# Designing an antibody Fv against a Pseudomonas DUF3077 protein

The target is a DUF3077 domain-containing protein from Pseudomonas.

Target sequence: MPNLKNLKTTGTTTFGRYGQDDHLFRVSPDIPISLALEYASNLLKCANTLALDIAMGEGSAQAAWSAWYLGEMAKALTDDVSLALAEHGVD

Starting heavy (HC) and light (LC) chains, each numbered sequentially: VH: EVQLVESGGGLVQPGGSLRLSCAASGFTFSLYEMSWVRQAPGKGPEWVANIGLYGYFTHYVDSVKGRFTISRDNAKNSLYLQMNSLRAEDTAVYYCARESIFGFSYDYWGQGTLVTVSS VL: DIQMTQSPSSLSASVGDRVTVTCRASEFGRRLRNWYQQKPGKAPKVLIYAVSNLQSGVPSRFSGSGSGTDFTLTISSLQPEDFATYYCQQHYFWTSTFGQGTKLEIK

All structures and changes in binding here are computed, not measured.

## LC R31L

Q: LC R31 only grazes target D53 and E58. How does R31L stack up against the template, the best design so far?

A: Roughly level in predicted binding. Leucine rests against target L52 and M56, but this nonpolar contact brings no clear gain. The template stays.

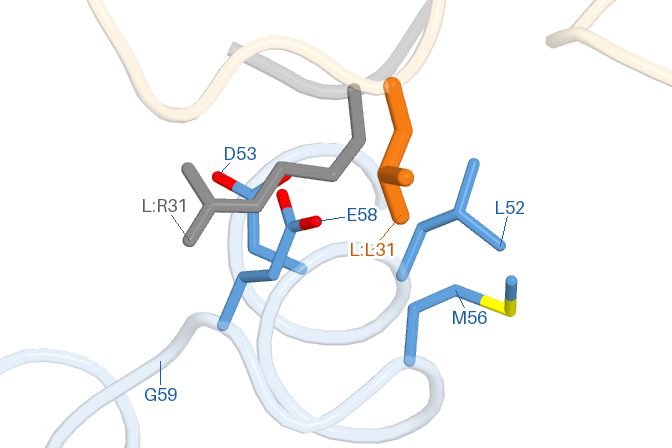
LC R31L near target L52, D53, M56 and E58, with the old side chain gray, the new one orange and target residues blue. In every panel, a dashed line is a polar contact in that particular model; the discussion ignores those that don't recur across predictions.

## LC F93Y

Q: LC F93 lies against target C46 and T49 and makes a backbone hydrogen bond to K45. Would F93Y bind any differently?

A: Essentially no differently, by prediction. Tyrosine keeps the same contacts, and its hydroxyl seems to add nothing. The template stays.

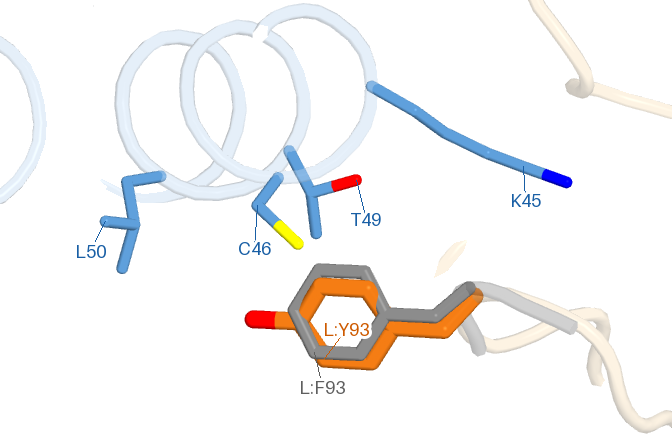
LC F93Y beside target K45, C46 and T49.

## LC F93V/W94D

Q: Next to LC F93, W94 covers target N42 and C46 and hydrogen-bonds to N42. Does F93V/W94D lose or gain affinity?

A: It loses a great deal of predicted affinity and is dropped. No reliable pose emerges. Replacing both rings with a small side chain and a charge probably strips away important packing, though neither change can be singled out.

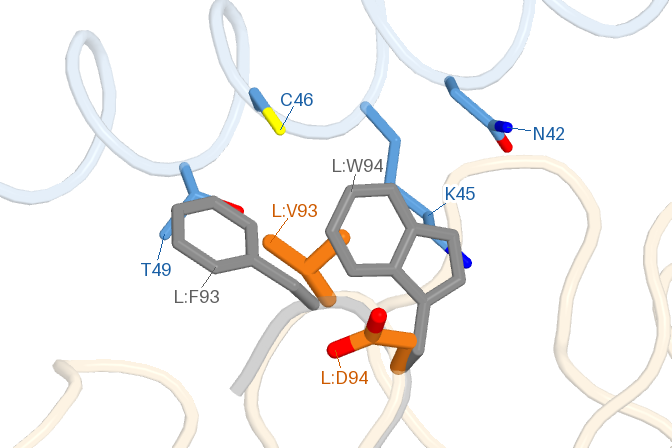
LC F93V/W94D with target N42, K45, C46 and T49.

## HC G52K/E99Y

Q: HC G52 brushes target E38, and HC E99 forms a salt bridge with target K45. How does G52K/E99Y affect the binder?

A: It is expected to fall far short of the template and is discarded. Its pose is uncertain, but lysine may crowd the space at glycine, and tyrosine cannot replace the salt bridge.

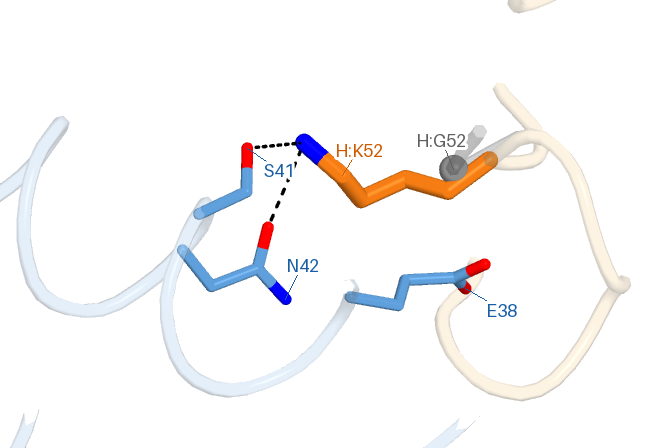
HC G52K near target E38, S41 and N42.

## LC A50S

Q: LC A50 lightly touches target L52. Does A50S strengthen or weaken the complex?

A: Neither, in the model, so the template stays. Serine skims target L52 and M56, while the backbone hydrogen bond from LC G68 to target E58 disappears. Position 50 seems peripheral.

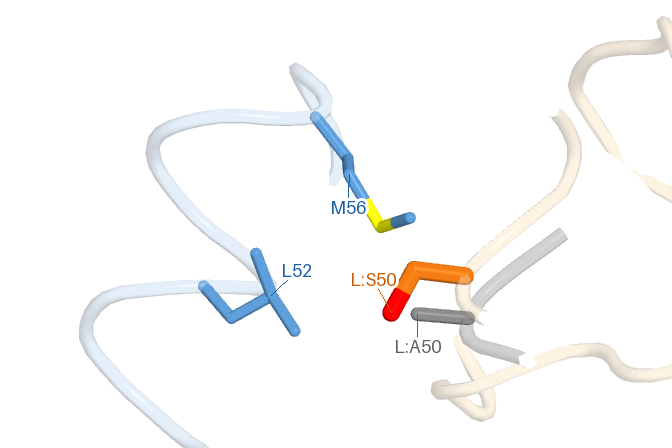
LC A50S near target L52 and M56.

## LC R31T

Q: LC R31 still has only glancing contact with target D53 and E58. Does R31T lose affinity?

A: No, it gains predicted affinity and becomes the template. Threonine hydrogen-bonds to target D53, with backbone involvement too, and nestles against M56 and E58. Since leucine also reached M56 without benefit, bonding to D53 from a short polar side chain is the likelier explanation.

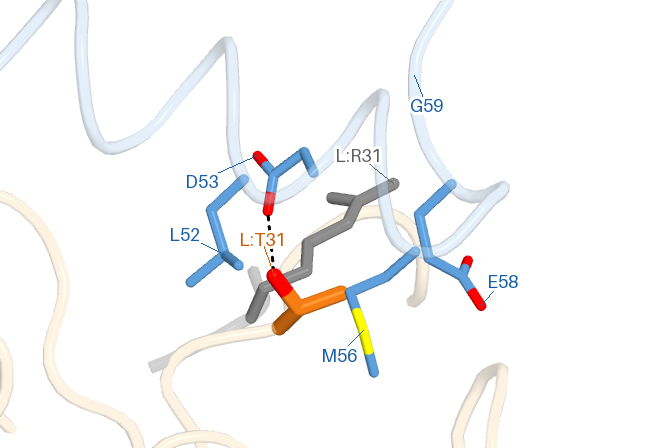
LC R31T among target L52, D53, M56 and E58.

## HC F57Q

Q: HC F57 presses against target L35, E38 and Y39, with a backbone hydrogen bond to E38. How does F57Q compare with the template?

A: It falls behind in predicted binding and is dropped. Glutamine keeps the backbone bond and meets target Y39 and N42, but no longer packs against L35 or E38. A ring probably covers this partly hydrophobic patch better.

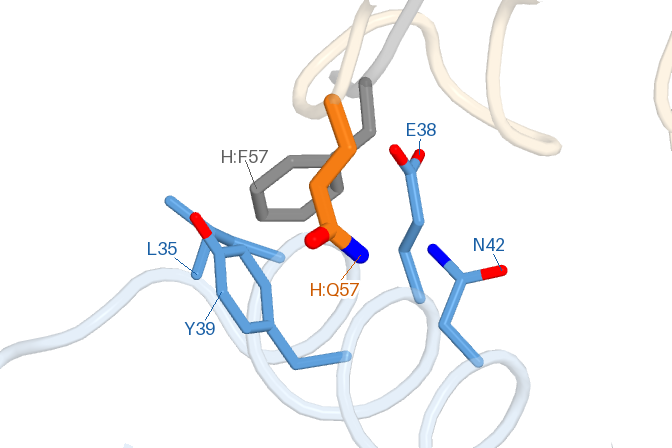
HC F57Q with target L35, E38, Y39 and N42.

## HC Y54R/LC G29H

Q: HC Y54 lies on target S34 and E38, with a backbone hydrogen bond to E38; LC G29 grazes target D53 and E58. Would Y54R/G29H alter binding?

A: Yes, predicted binding is much weaker, and the variant is rejected. Without a dependable pose, we can only suspect lost ring packing, crowding at the glycine site, or both.

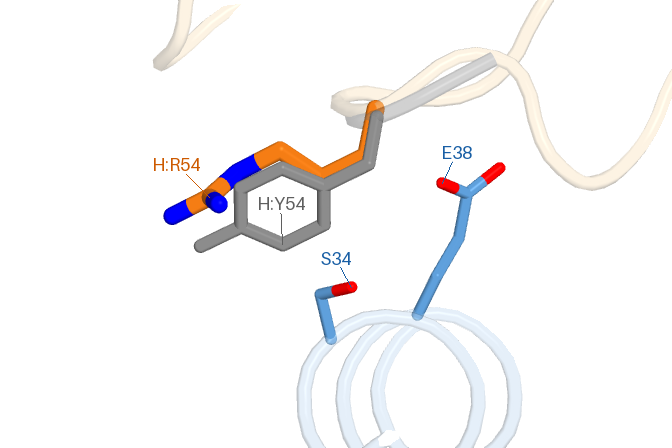
HC Y54R beside target S34 and E38.

## LC L32I

Q: LC L32 sits against target L52. Does L32I gain or lose affinity?

A: Neither, by prediction, and leucine stays. The similarly sized isoleucine keeps that hydrophobic contact. Packing slips between HC E33 and target K45, and between LC T31 and target M56 and E58, without evident cost.

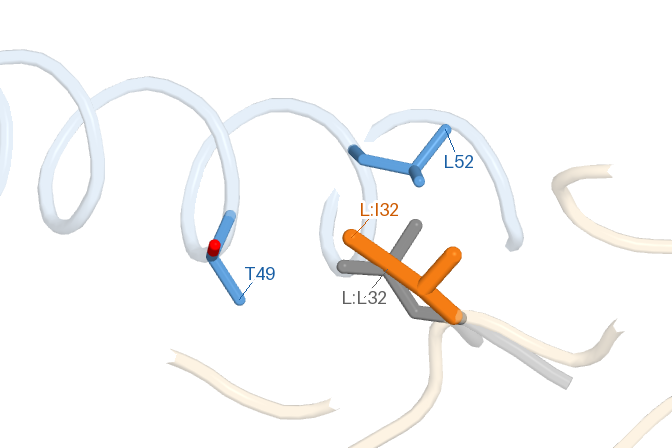
LC L32I near target T49 and L52.

## HC E99H/LC L32W

Q: HC E99 pairs with target K45, and LC L32 contacts target L52. What does E99H/L32W do to the binder?

A: It probably underperforms the template and is set aside. Histidine finds no stable contact, and tryptophan merely brushes target N48, T49 and L52. LC T31 gains packing with target L52 but loses it with E58, and HC E33 loses packing with target K45. The missing salt bridge, a poorly fitting ring, or both could be responsible.

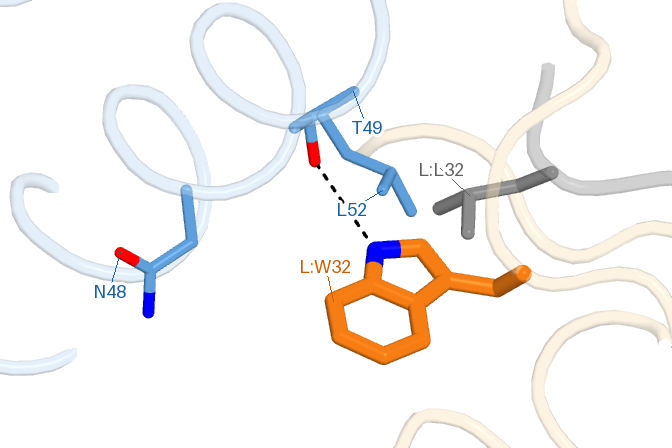
LC L32W near target N48, T49 and L52.

## HC L53Q

Q: HC L53 hardly reaches target E38 and S41. Does L53Q strengthen or weaken the complex?

A: It strengthens the modelled complex and becomes the template. Glutamine hydrogen-bonds to target S41. Its amide likely suits this polar spot, where leucine has no such bond to offer.

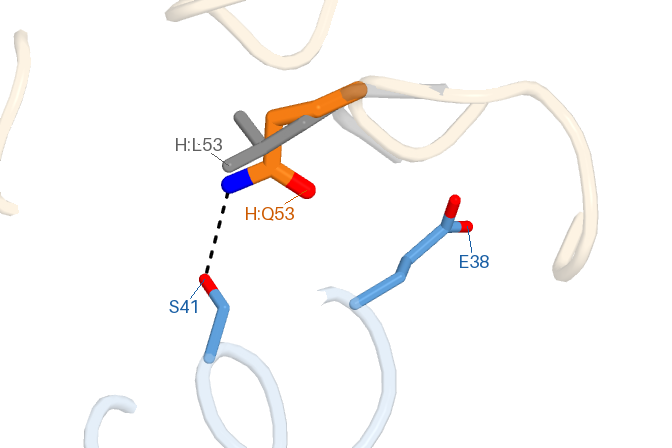
HC L53Q beside target E38 and S41.

## LC H91Y/F93Y

Q: LC H91 has no consistent target contact, while F93 meets target K45, C46 and T49. Does H91Y/F93Y lose affinity?

A: No, predicted affinity rises, and both changes enter the template. LC Y91 hydrogen-bonds to target K45, LC W94 now packs against that lysine, and LC Y93 keeps phenylalanine's contacts. Because F93Y alone was neutral on an earlier template, the longer reach of Y91 probably supplies the gain.

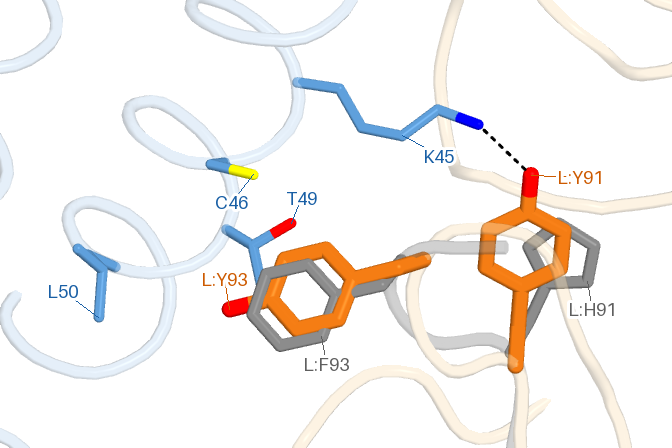
LC H91Y/F93Y with target K45, C46 and T49.

## LC Y93M

Q: LC Y93 rests on target C46 and T49, with the backbone bond to K45. Where does Y93M stand against the template?

A: About level in the prediction, so tyrosine stays. Methionine preserves these contacts, suggesting that nonpolar bulk serves here even without a ring.

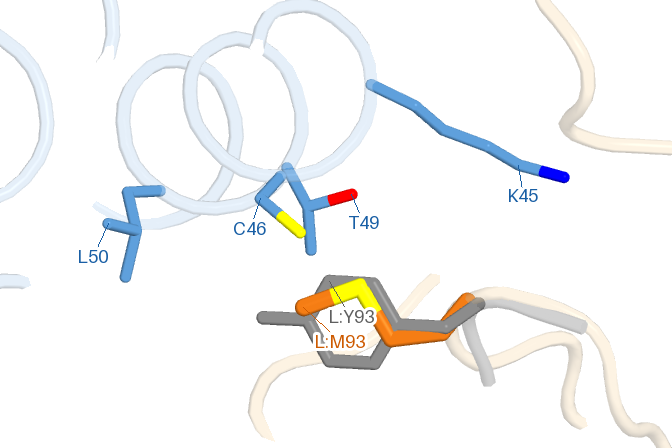
LC Y93M beside target K45, C46 and T49.

## HC Y54K

Q: HC Y54 packs against target S34 and E38 and bonds to E38 through the backbone. Would Y54K bind differently?

A: Yes, more weakly by prediction, and it is dropped. The backbone bond survives, but the packing goes, as does that of LC T31 against target E58. Lysine forms no salt bridge with E38, so the ring's surface appears more useful than a positive charge.

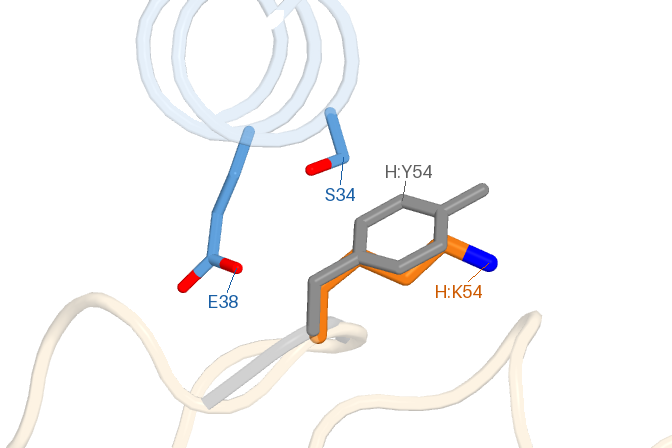
HC Y54K beside target S34 and E38.

## HC E33G/F104W

Q: HC E33 forms a salt bridge with target K45, and HC F104 leans on the same lysine. Does E33G/F104W lose or gain affinity?

A: It loses predicted affinity and is not kept. Glycine makes no lasting contact, and tryptophan packs against target N48 and L52 instead. LC Y91 and W94 also lose their bond and packing, respectively, with K45. Disruption around this lysine is the likely cause, though the two changes cannot be separated.

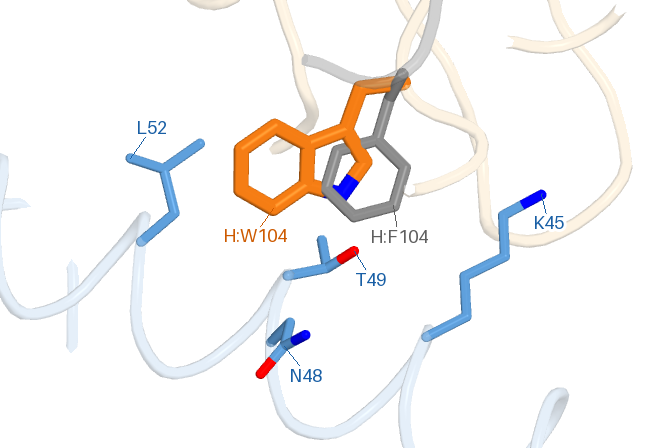
HC F104W with target K45, N48, T49 and L52.

## HC G55M/LC G29R

Q: HC G55 makes a backbone hydrogen bond to target E38, and LC G29 skims target D53 and E58. How does G55M/G29R affect the binder?

A: It is predicted to do far worse and is discarded. Methionine keeps the bond, but arginine finds no steady partner. HC Y54 loses packing with target E38, and LC T31 with target D53 and E58, although LC F28 gains contact with E58. Replacing either glycine may distort its loop.

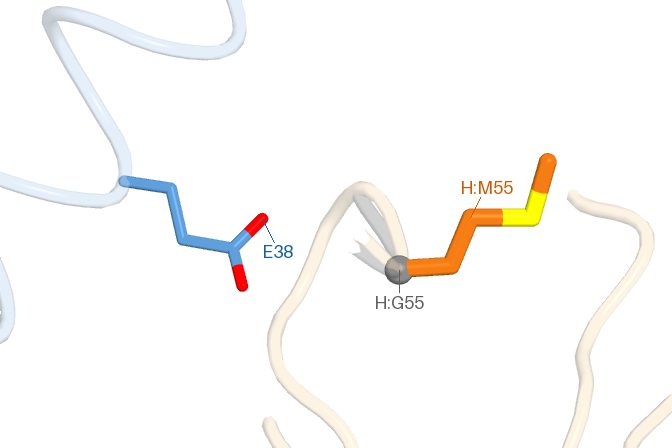
HC G55M near target E38.

## The resulting design

The best design carries HC L53Q and LC R31T/H91Y/F93Y. Its predicted binding is far better than the start's, with moderate confidence in the modelled interface.

Final sequences: VH: EVQLVESGGGLVQPGGSLRLSCAASGFTFSLYEMSWVRQAPGKGPEWVANIGQYGYFTHYVDSVKGRFTISRDNAKNSLYLQMNSLRAEDTAVYYCARESIFGFSYDYWGQGTLVTVSS VL: DIQMTQSPSSLSASVGDRVTVTCRASEFGRTLRNWYQQKPGKAPKVLIYAVSNLQSGVPSRFSGSGSGTDFTLTISSLQPEDFATYYCQQYYYWTSTFGQGTKLEIK

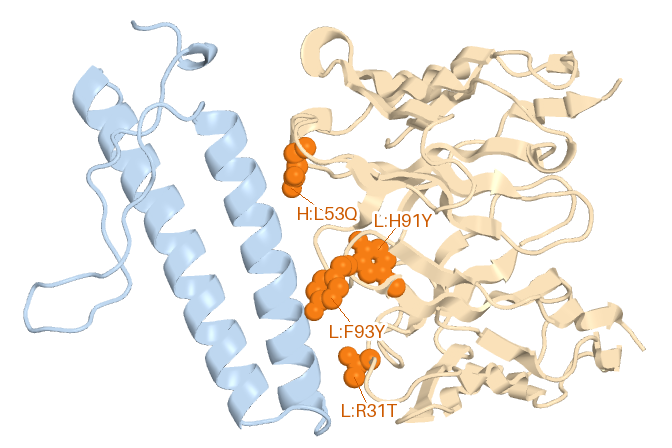
The final complex, with the target pale blue, the binder pale orange and side chains that differ from the start as orange spheres.

## What this target wants

The predictions favor surrounding target K45 with acids at HC 33 and 99, a ring at HC 104 and a hydrogen-bonding tyrosine at LC 91. Beside it, LC W94 covers target N42 and C46, and LC 93 accepts phenylalanine, tyrosine or methionine.

Along target S34 to Y39, they favor aromatic side chains at HC 54 and 57, flanking the untested HC Y56. Polar partners help where a side chain previously only grazed the surface: glutamine at HC 53 for target S41, and threonine at LC 31 for target D53. Leucine or isoleucine at LC 32 suits target L52.

The predictions discourage trading interface rings for polar or charged side chains. They also caution against removing the acids around target K45 or enlarging the glycines at HC 52, HC 55 and LC 29, although those changes appear only in paired variants.